# Nanobody mutations against a Phytophthora DUF6818 domain-containing protein

Target, a DUF6818 domain-containing protein from Phytophthora: MVQRGRRAGYHNYSVNEQMLLCTVAAEVKPLGRNMWEEVALEYNSRRGRSWLERDYDSLRRKFRNLYGKTKPTGNNDGFPPKLRPIALAHEVQYAIEMKGGAHVA

Starting nanobody binder, numbered sequentially: QVQLVESGGGLVQAGGSLRLSCAASGSISSISIMGWYRQAPGKERELVAAILFLGTTNYADSVKGRFTISRDNAKNTVYLQMNSLKPEDTAVYYCNFQDLLPDPPSGKTYDYWGKGTPVTVSS

All structures and binding outcomes here were computed, and none was measured experimentally.

## Variant 1: Leu101 to Lys

In the starting binder, the first reference, CDR3 residue Leu101 rested against target Thr23. The predicted affinity of the Lys variant came out ahead.

Lys101 formed a salt bridge with target Glu27, which may have outweighed repulsion from nearby target Arg46. This variant became the reference.

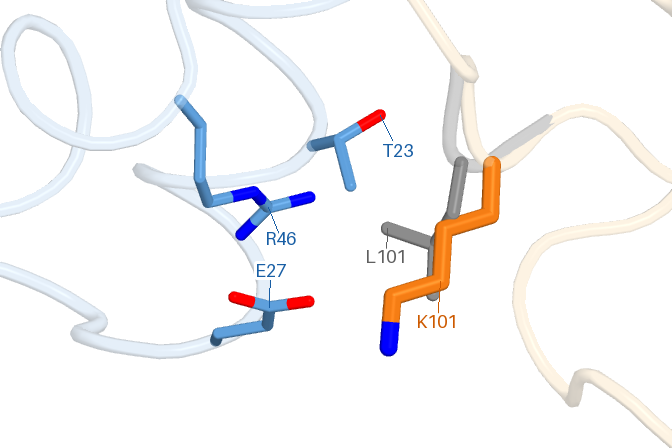
Leu101 to Lys, with the old side chain gray, the new one orange, and target Thr23, Glu27 and Arg46 blue. Here and below, any dashes link polar atoms that lie close in one sampled model; the discussion ignores those that don't recur across predictions.

## Variant 2: Pro104 to Glu

Pro104 in CDR3 only grazed target Arg46, Arg47 and Gly48. Once it became Glu, the binder was expected to grip more loosely than the reference.

Despite the neighboring arginines, Glu104 found no lasting partner. Losing proline's rigid ring may have unsettled the loop. Pro104 stayed.

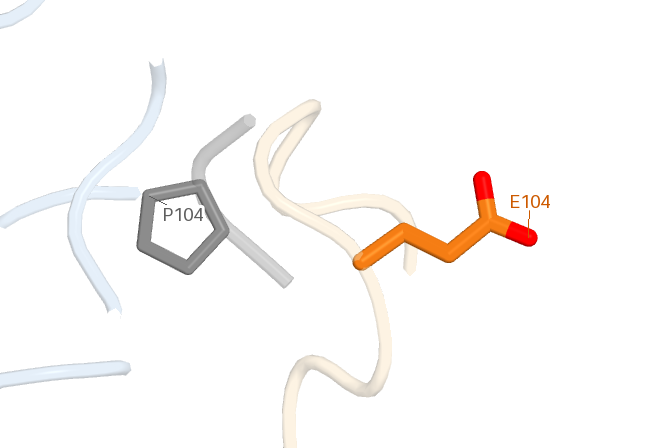
Pro104 to Glu, with the old binder laid onto the new pose and no target residue near enough to draw.

## Variant 3: Pro104 to Arg

The same proline, at the edge of target residues 46 to 48, was changed to Arg. The binder likely ranked below the reference.

Arg104 lay against target Arg46 and hydrogen-bonded to the backbone of target Arg47, while binder Phe53 gained a backbone bond to target Glu91. Since both charges fared worse, losing proline seemed the shared cause. The mutation was dropped.

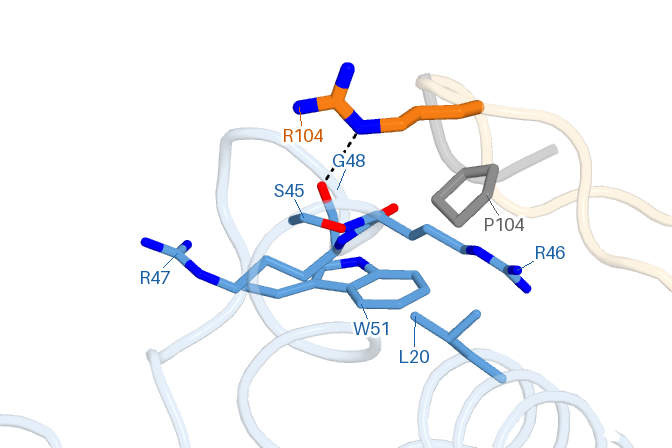
Pro104 to Arg beside target Arg46, Arg47, Gly48 and Trp51.

## Variant 4: Phe53 to Tyr and Gly55 to Arg

In CDR2, Phe53 touched target Leu88, and the Gly55 backbone hydrogen-bonded to target Glu91. The model indicated that Tyr53 and Arg55 together strengthened the interface.

Tyr53 contacted target Ala26, Leu88, Glu91 and Val92, with a backbone bond to Glu91. Arg55 kept its backbone bond and reached target Tyr94. Elsewhere, binder Thr56 bonded to target Lys71 and binder Pro104 settled against target Arg47, but binder Lys101 lost its salt bridge. Broader coverage of the target helices probably helped, though neither mutation could be credited alone. Both entered the reference.

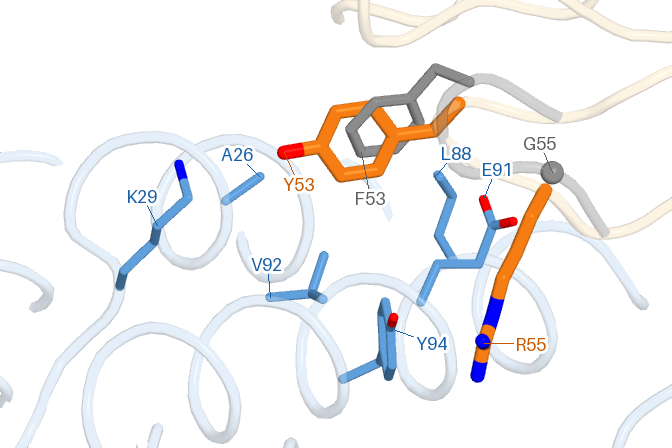
Phe53 to Tyr and Gly55 to Arg among target Ala26, Leu88, Glu91, Val92 and Tyr94.

## Variant 5: Ile33 to Trp and Leu54 to Asn

Ile33 in CDR1 sat against target Phe79 and Arg84, while Leu54 in CDR2 met target Glu91 through packing and a backbone hydrogen bond. Computationally, the binder carrying Trp33 and Asn54 bound far less favorably than the reference.

No reliable binding position emerged. Crowding by Trp or lost hydrophobic contact at position 54 could have been responsible. Neither mutation was kept.

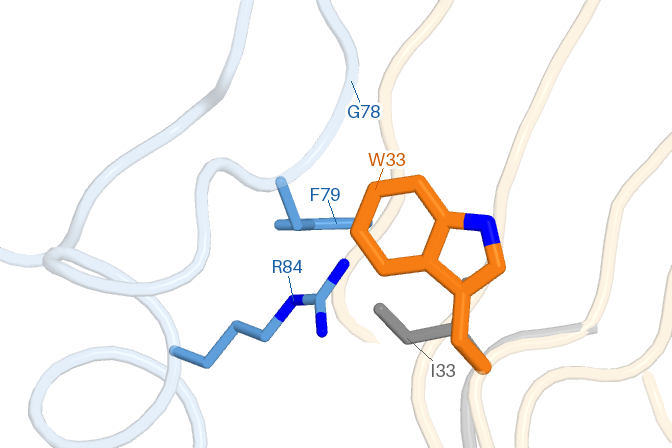
Ile33 to Trp, laid onto the earlier pose near target Gly78, Phe79 and Arg84.

## Variant 6: Leu54 to Tyr

Binder Leu54, lying against target Glu91, became Tyr. The variant's predicted affinity came out far behind that of the reference.

Tyr54 retained the Glu91 contacts and added target Tyr94 and Ala95, but binder Tyr53 lost target Ala26 and Val92. The larger ring may have pulled its neighbor out of place. Leu54 stayed.

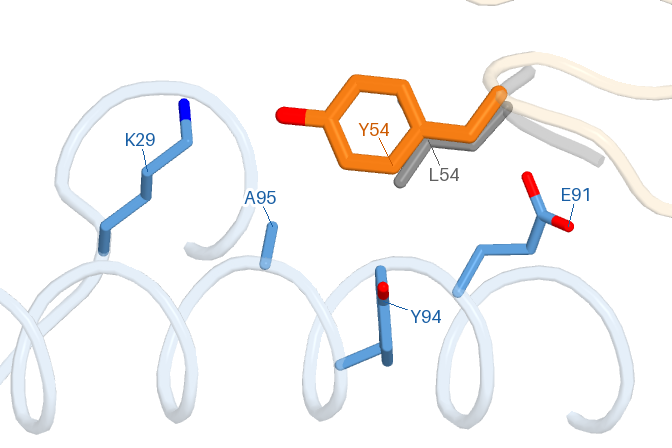
Leu54 to Tyr with target Lys29, Glu91, Tyr94 and Ala95.

## Variant 7: Tyr59 to His

Tyr59 in CDR2 just brushed target Asn76. Once it became His, the binder was expected to grip about as tightly as the reference.

His59 made no persistent contact, and binder Leu47 picked up target Asp77. Position 59 appeared peripheral, and the reference was unchanged.

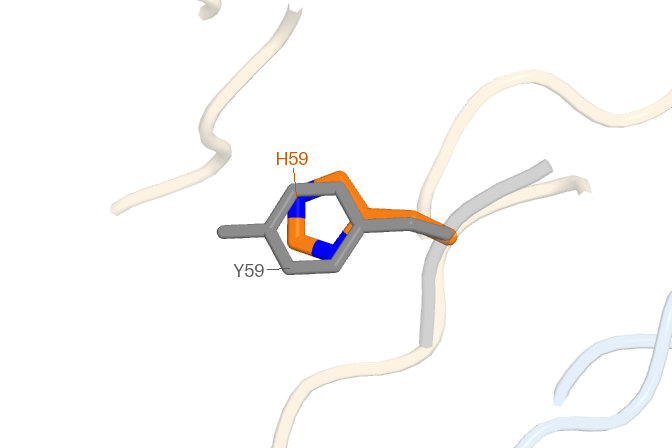
Tyr59 to His, with no target residue near enough to draw.

## Variant 8: Leu52 to Pro

Leu52 in CDR2 nestled among target Phe79, Ala87 and Glu91. With Pro there, the binder was predicted to rank far below the reference.

The complex could not be modelled with confidence. Proline probably removed hydrophobic packing and distorted the backbone leading toward target Glu91. The mutation was discarded.

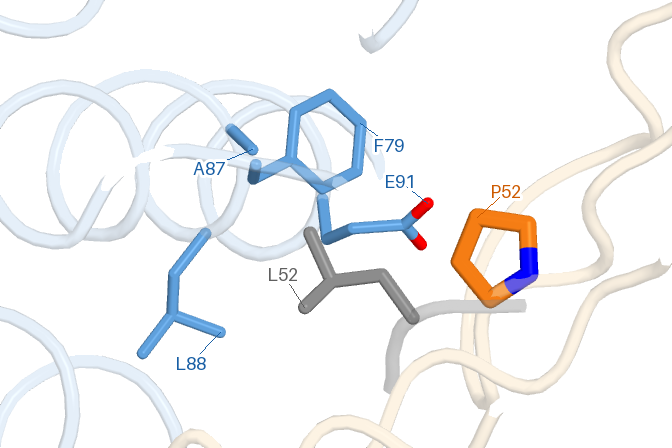
Leu52 to Pro with target Phe79, Ala87, Leu88 and Glu91.

## Variant 9: Pro104 to Gln

Binder Pro104 by now rested on target Arg47, Gly48 and Trp51. In the model, changing it to Gln greatly weakened the interface.

Gln104 held no stable contact, and binder Tyr53 lost target Val92. A neutral replacement thus also fell short, again suggesting that proline's shape mattered. Pro104 was retained.

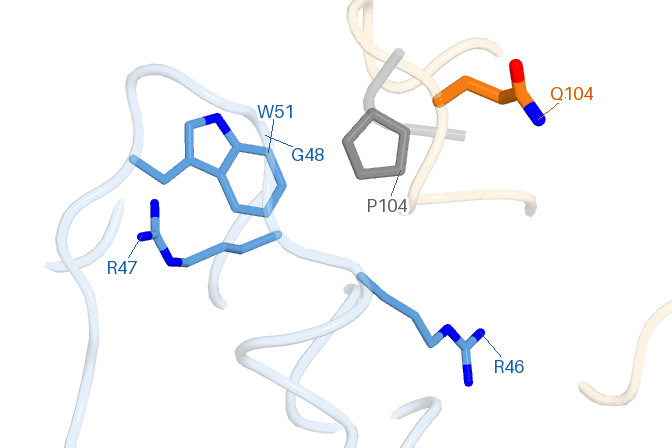
Pro104 to Gln near target Arg46, Arg47, Gly48 and Trp51.

## Variant 10: Leu54 to Asn

Binder Leu54, in contact with target Glu91, was changed to Asn on its own. Computationally, this binder bound far less favorably than the reference.

Its placement was uncertain, but a small polar amide seemed a poor substitute for leucine's hydrocarbon. This mutation alone could account for variant 5, leaving the effect of Trp33 unknown. It was not kept.

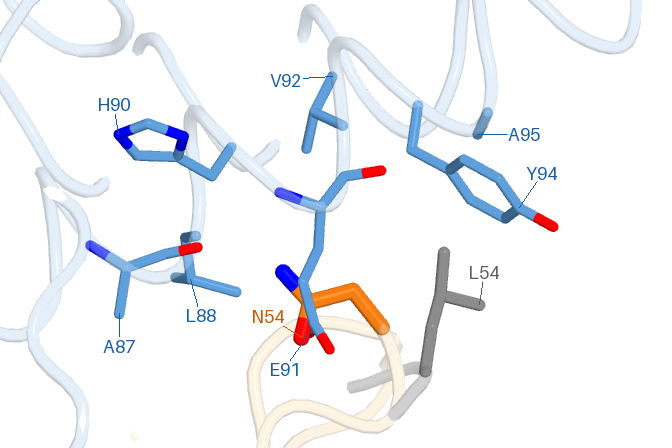
Leu54 to Asn, laid onto the earlier pose near target Glu91, Tyr94 and Ala95.

## Variant 11: Asn58 to Arg

Asn58 in CDR2 touched target Gly74, Asn75, Gly78 and Phe79, hydrogen-bonding to the backbones of Asn75 and Gly78. The Arg variant's predicted affinity came out ahead of the reference.

Arg58 bonded instead to the backbone of target Pro72 and lay along target Thr73, Gly74, Gly78 and Phe79. It may have fitted this loop more comfortably than Asn, though the contacts did not establish why. This variant became the reference.

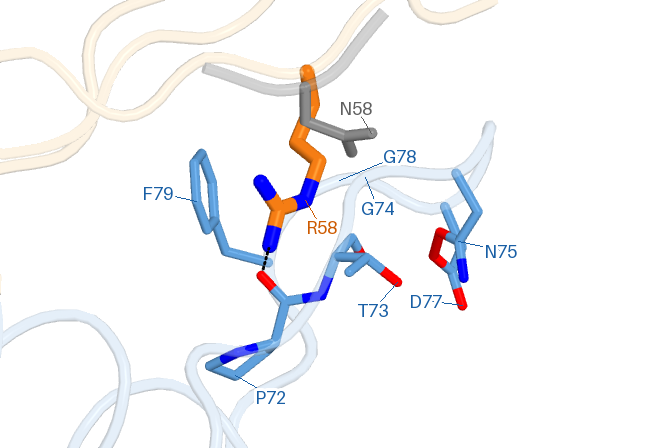
Asn58 to Arg beside target Pro72, Thr73, Gly74, Asn75, Gly78 and Phe79.

## Variant 12: Leu54 to Ile

Binder Leu54, still against target Glu91, became its isomer Ile. The binder was then expected to hold the target more loosely than the reference.

Ile54 preserved the Glu91 contacts and added target Tyr94, but binder Tyr53 lost its backbone bond to Glu91. Branching closer to the backbone may have shifted the loop. Leu54 stayed.

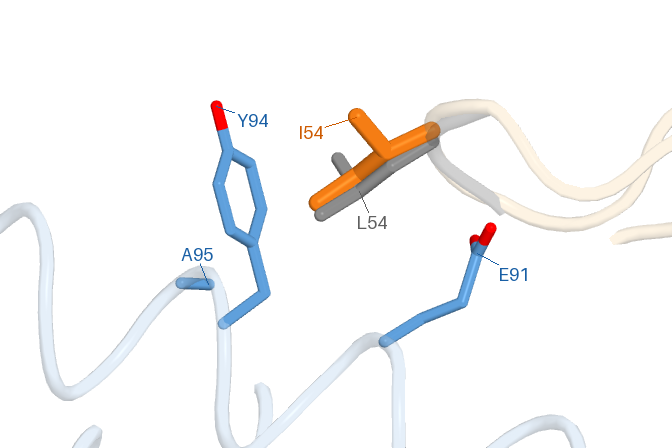
Leu54 to Ile with target Glu91, Tyr94 and Ala95.

## Variant 13: Tyr53 to Gln

Binder Tyr53 covered target Ala26, Leu88, Glu91 and Val92. With Gln there, the binder likely ranked below the reference.

Gln53 kept only the backbone bond to target Glu91. Binder Leu52 gained target Leu88, but binder Thr56 and Asp61 lost hydrogen bonds to target Lys71 and Asn76, respectively. The mostly nonpolar patch apparently preferred an aromatic ring, and Tyr53 was retained.

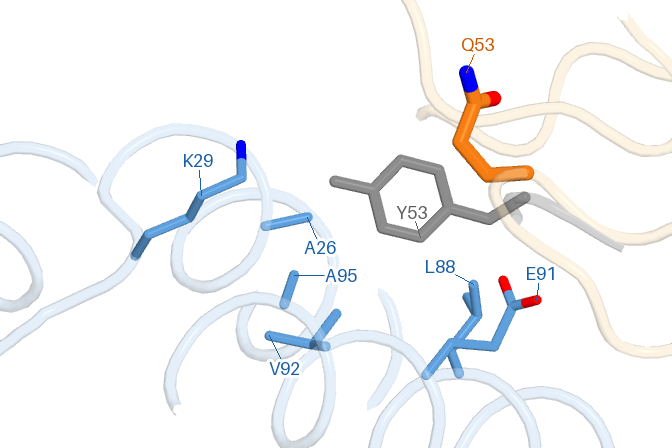
Tyr53 to Gln among target Ala26, Leu88, Glu91 and Val92.

## Variant 14: Asp103 to Glu

Asp103 in CDR3 had no lasting target contact. The model indicated that Glu left the interface about as strong as in the reference.

Glu103 was likewise unengaged. Binder Lys101 regained its salt bridge with target Glu27 while binder Pro104 lost target Arg47 and Trp51, possibly an even trade. The reference stood.

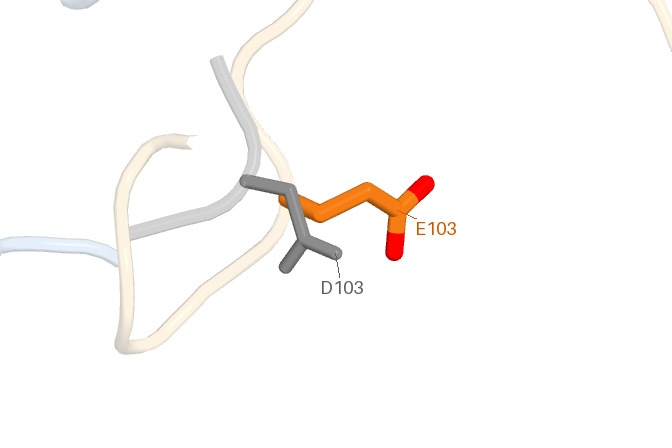
Asp103 to Glu, with no target residue near enough to draw.

## Variant 15: Arg58 to Ser

Binder Arg58 stretched along the target loop, bonding to the Pro72 backbone. Computationally, the binder carrying Ser bound comparably to the reference.

Ser58 touched target Gly74, Gly78 and Phe79 and bonded to the backbones of target Asn75 and Gly78. Neither length nor charge therefore seemed essential. These contacts resembled those of the original Asn, leaving its poorer showing unexplained. Arg58 stayed.

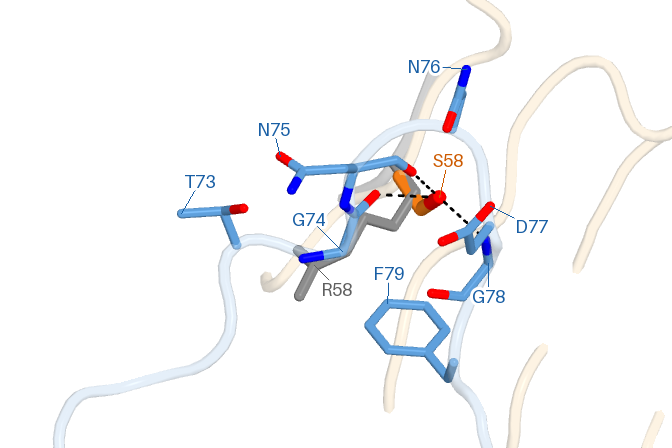
Arg58 to Ser beside target residues Thr73 to Phe79.

## Variant 16: Pro102 to Trp

Pro102 in CDR3 sat on target Met19, Leu20 and Thr23. The Trp variant's predicted affinity came out behind the reference.

Trp102 instead met target Asn16, Arg47, Gly48 and Trp51, while binder Pro104 lost Arg47 and Trp51. The bulky ring apparently abandoned one patch and displaced Pro104 from another. It was dropped.

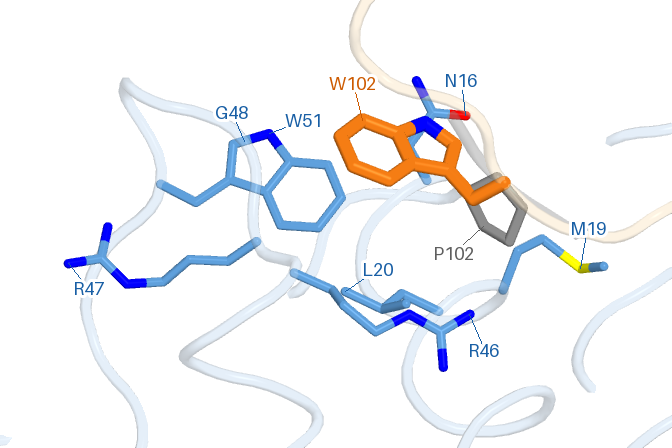
Pro102 to Trp with target Asn16, Met19, Leu20, Arg47, Gly48 and Trp51.

## Variant 17: Pro102 to Phe and Asp103 to Glu

Binder Pro102 touched target Met19, Leu20 and Thr23, whereas binder Asp103 was unengaged. Once they became Phe and Glu, the binder was expected to grip more loosely than the reference.

Phe102 contacted target Asn16, Met19, Leu20 and Trp51, with a backbone bond to Thr23, and Glu103 remained free. Despite some gains elsewhere, binder Ile33 lost target Arg84, and binder Tyr53 lost target Ala26 and Val92. Since Glu103 alone had been neutral, the bulk of Phe102 was the likelier cause. Neither mutation was kept.

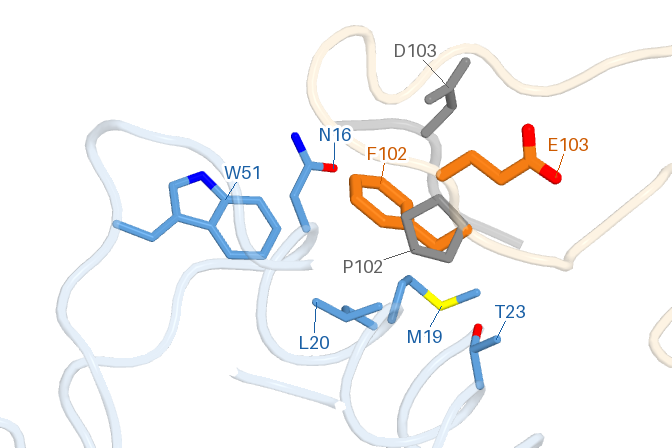
Pro102 to Phe and Asp103 to Glu with target Asn16, Met19, Leu20, Thr23 and Trp51.

## Final design: Phe53 to Tyr, Gly55 to Arg, Asn58 to Arg and Leu101 to Lys

Variant 11 was the best design overall, with a confidently modelled interface and far better predicted binding than the start.

Final sequence: QVQLVESGGGLVQAGGSLRLSCAASGSISSISIMGWYRQAPGKERELVAAILYLRTTRYADSVKGRFTISRDNAKNTVYLQMNSLKPEDTAVYYCNFQDLKPDPPSGKTYDYWGKGTPVTVSS

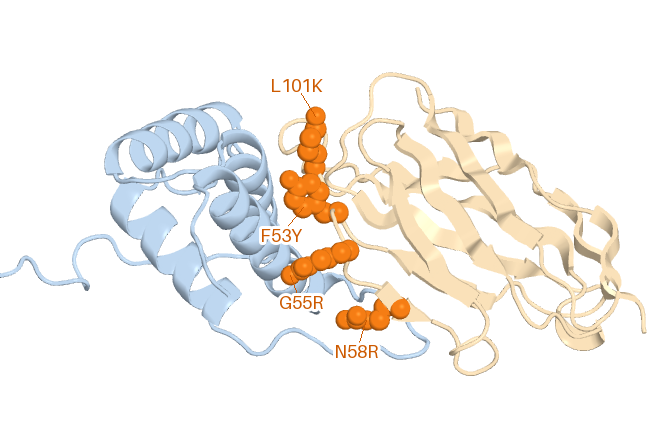
The final complex, with the target pale blue, the binder pale orange and the mutated side chains as orange spheres.

The predictions favored a CDR2 that held target Glu91 through backbone hydrogen bonds from positions 53 to 56, supported by hydrophobic Leu52, aromatic Tyr53 and specifically Leu at 54. Arg55 was favored together with Tyr53, and Arg or Ser suited position 58 against the target loop. Binder Ile33 added packing on target Phe79 and Arg84.

In CDR3, they favored Lys at 101, although its salt bridge came and went, and compact prolines at 102 and 104. Binder positions 59 and 103 tolerated the mutations tried. The predictions argued against proline at 52, Gln at 53, replacing Leu54 or Pro104, and large aromatics at 102, where new contacts came at the expense of existing ones.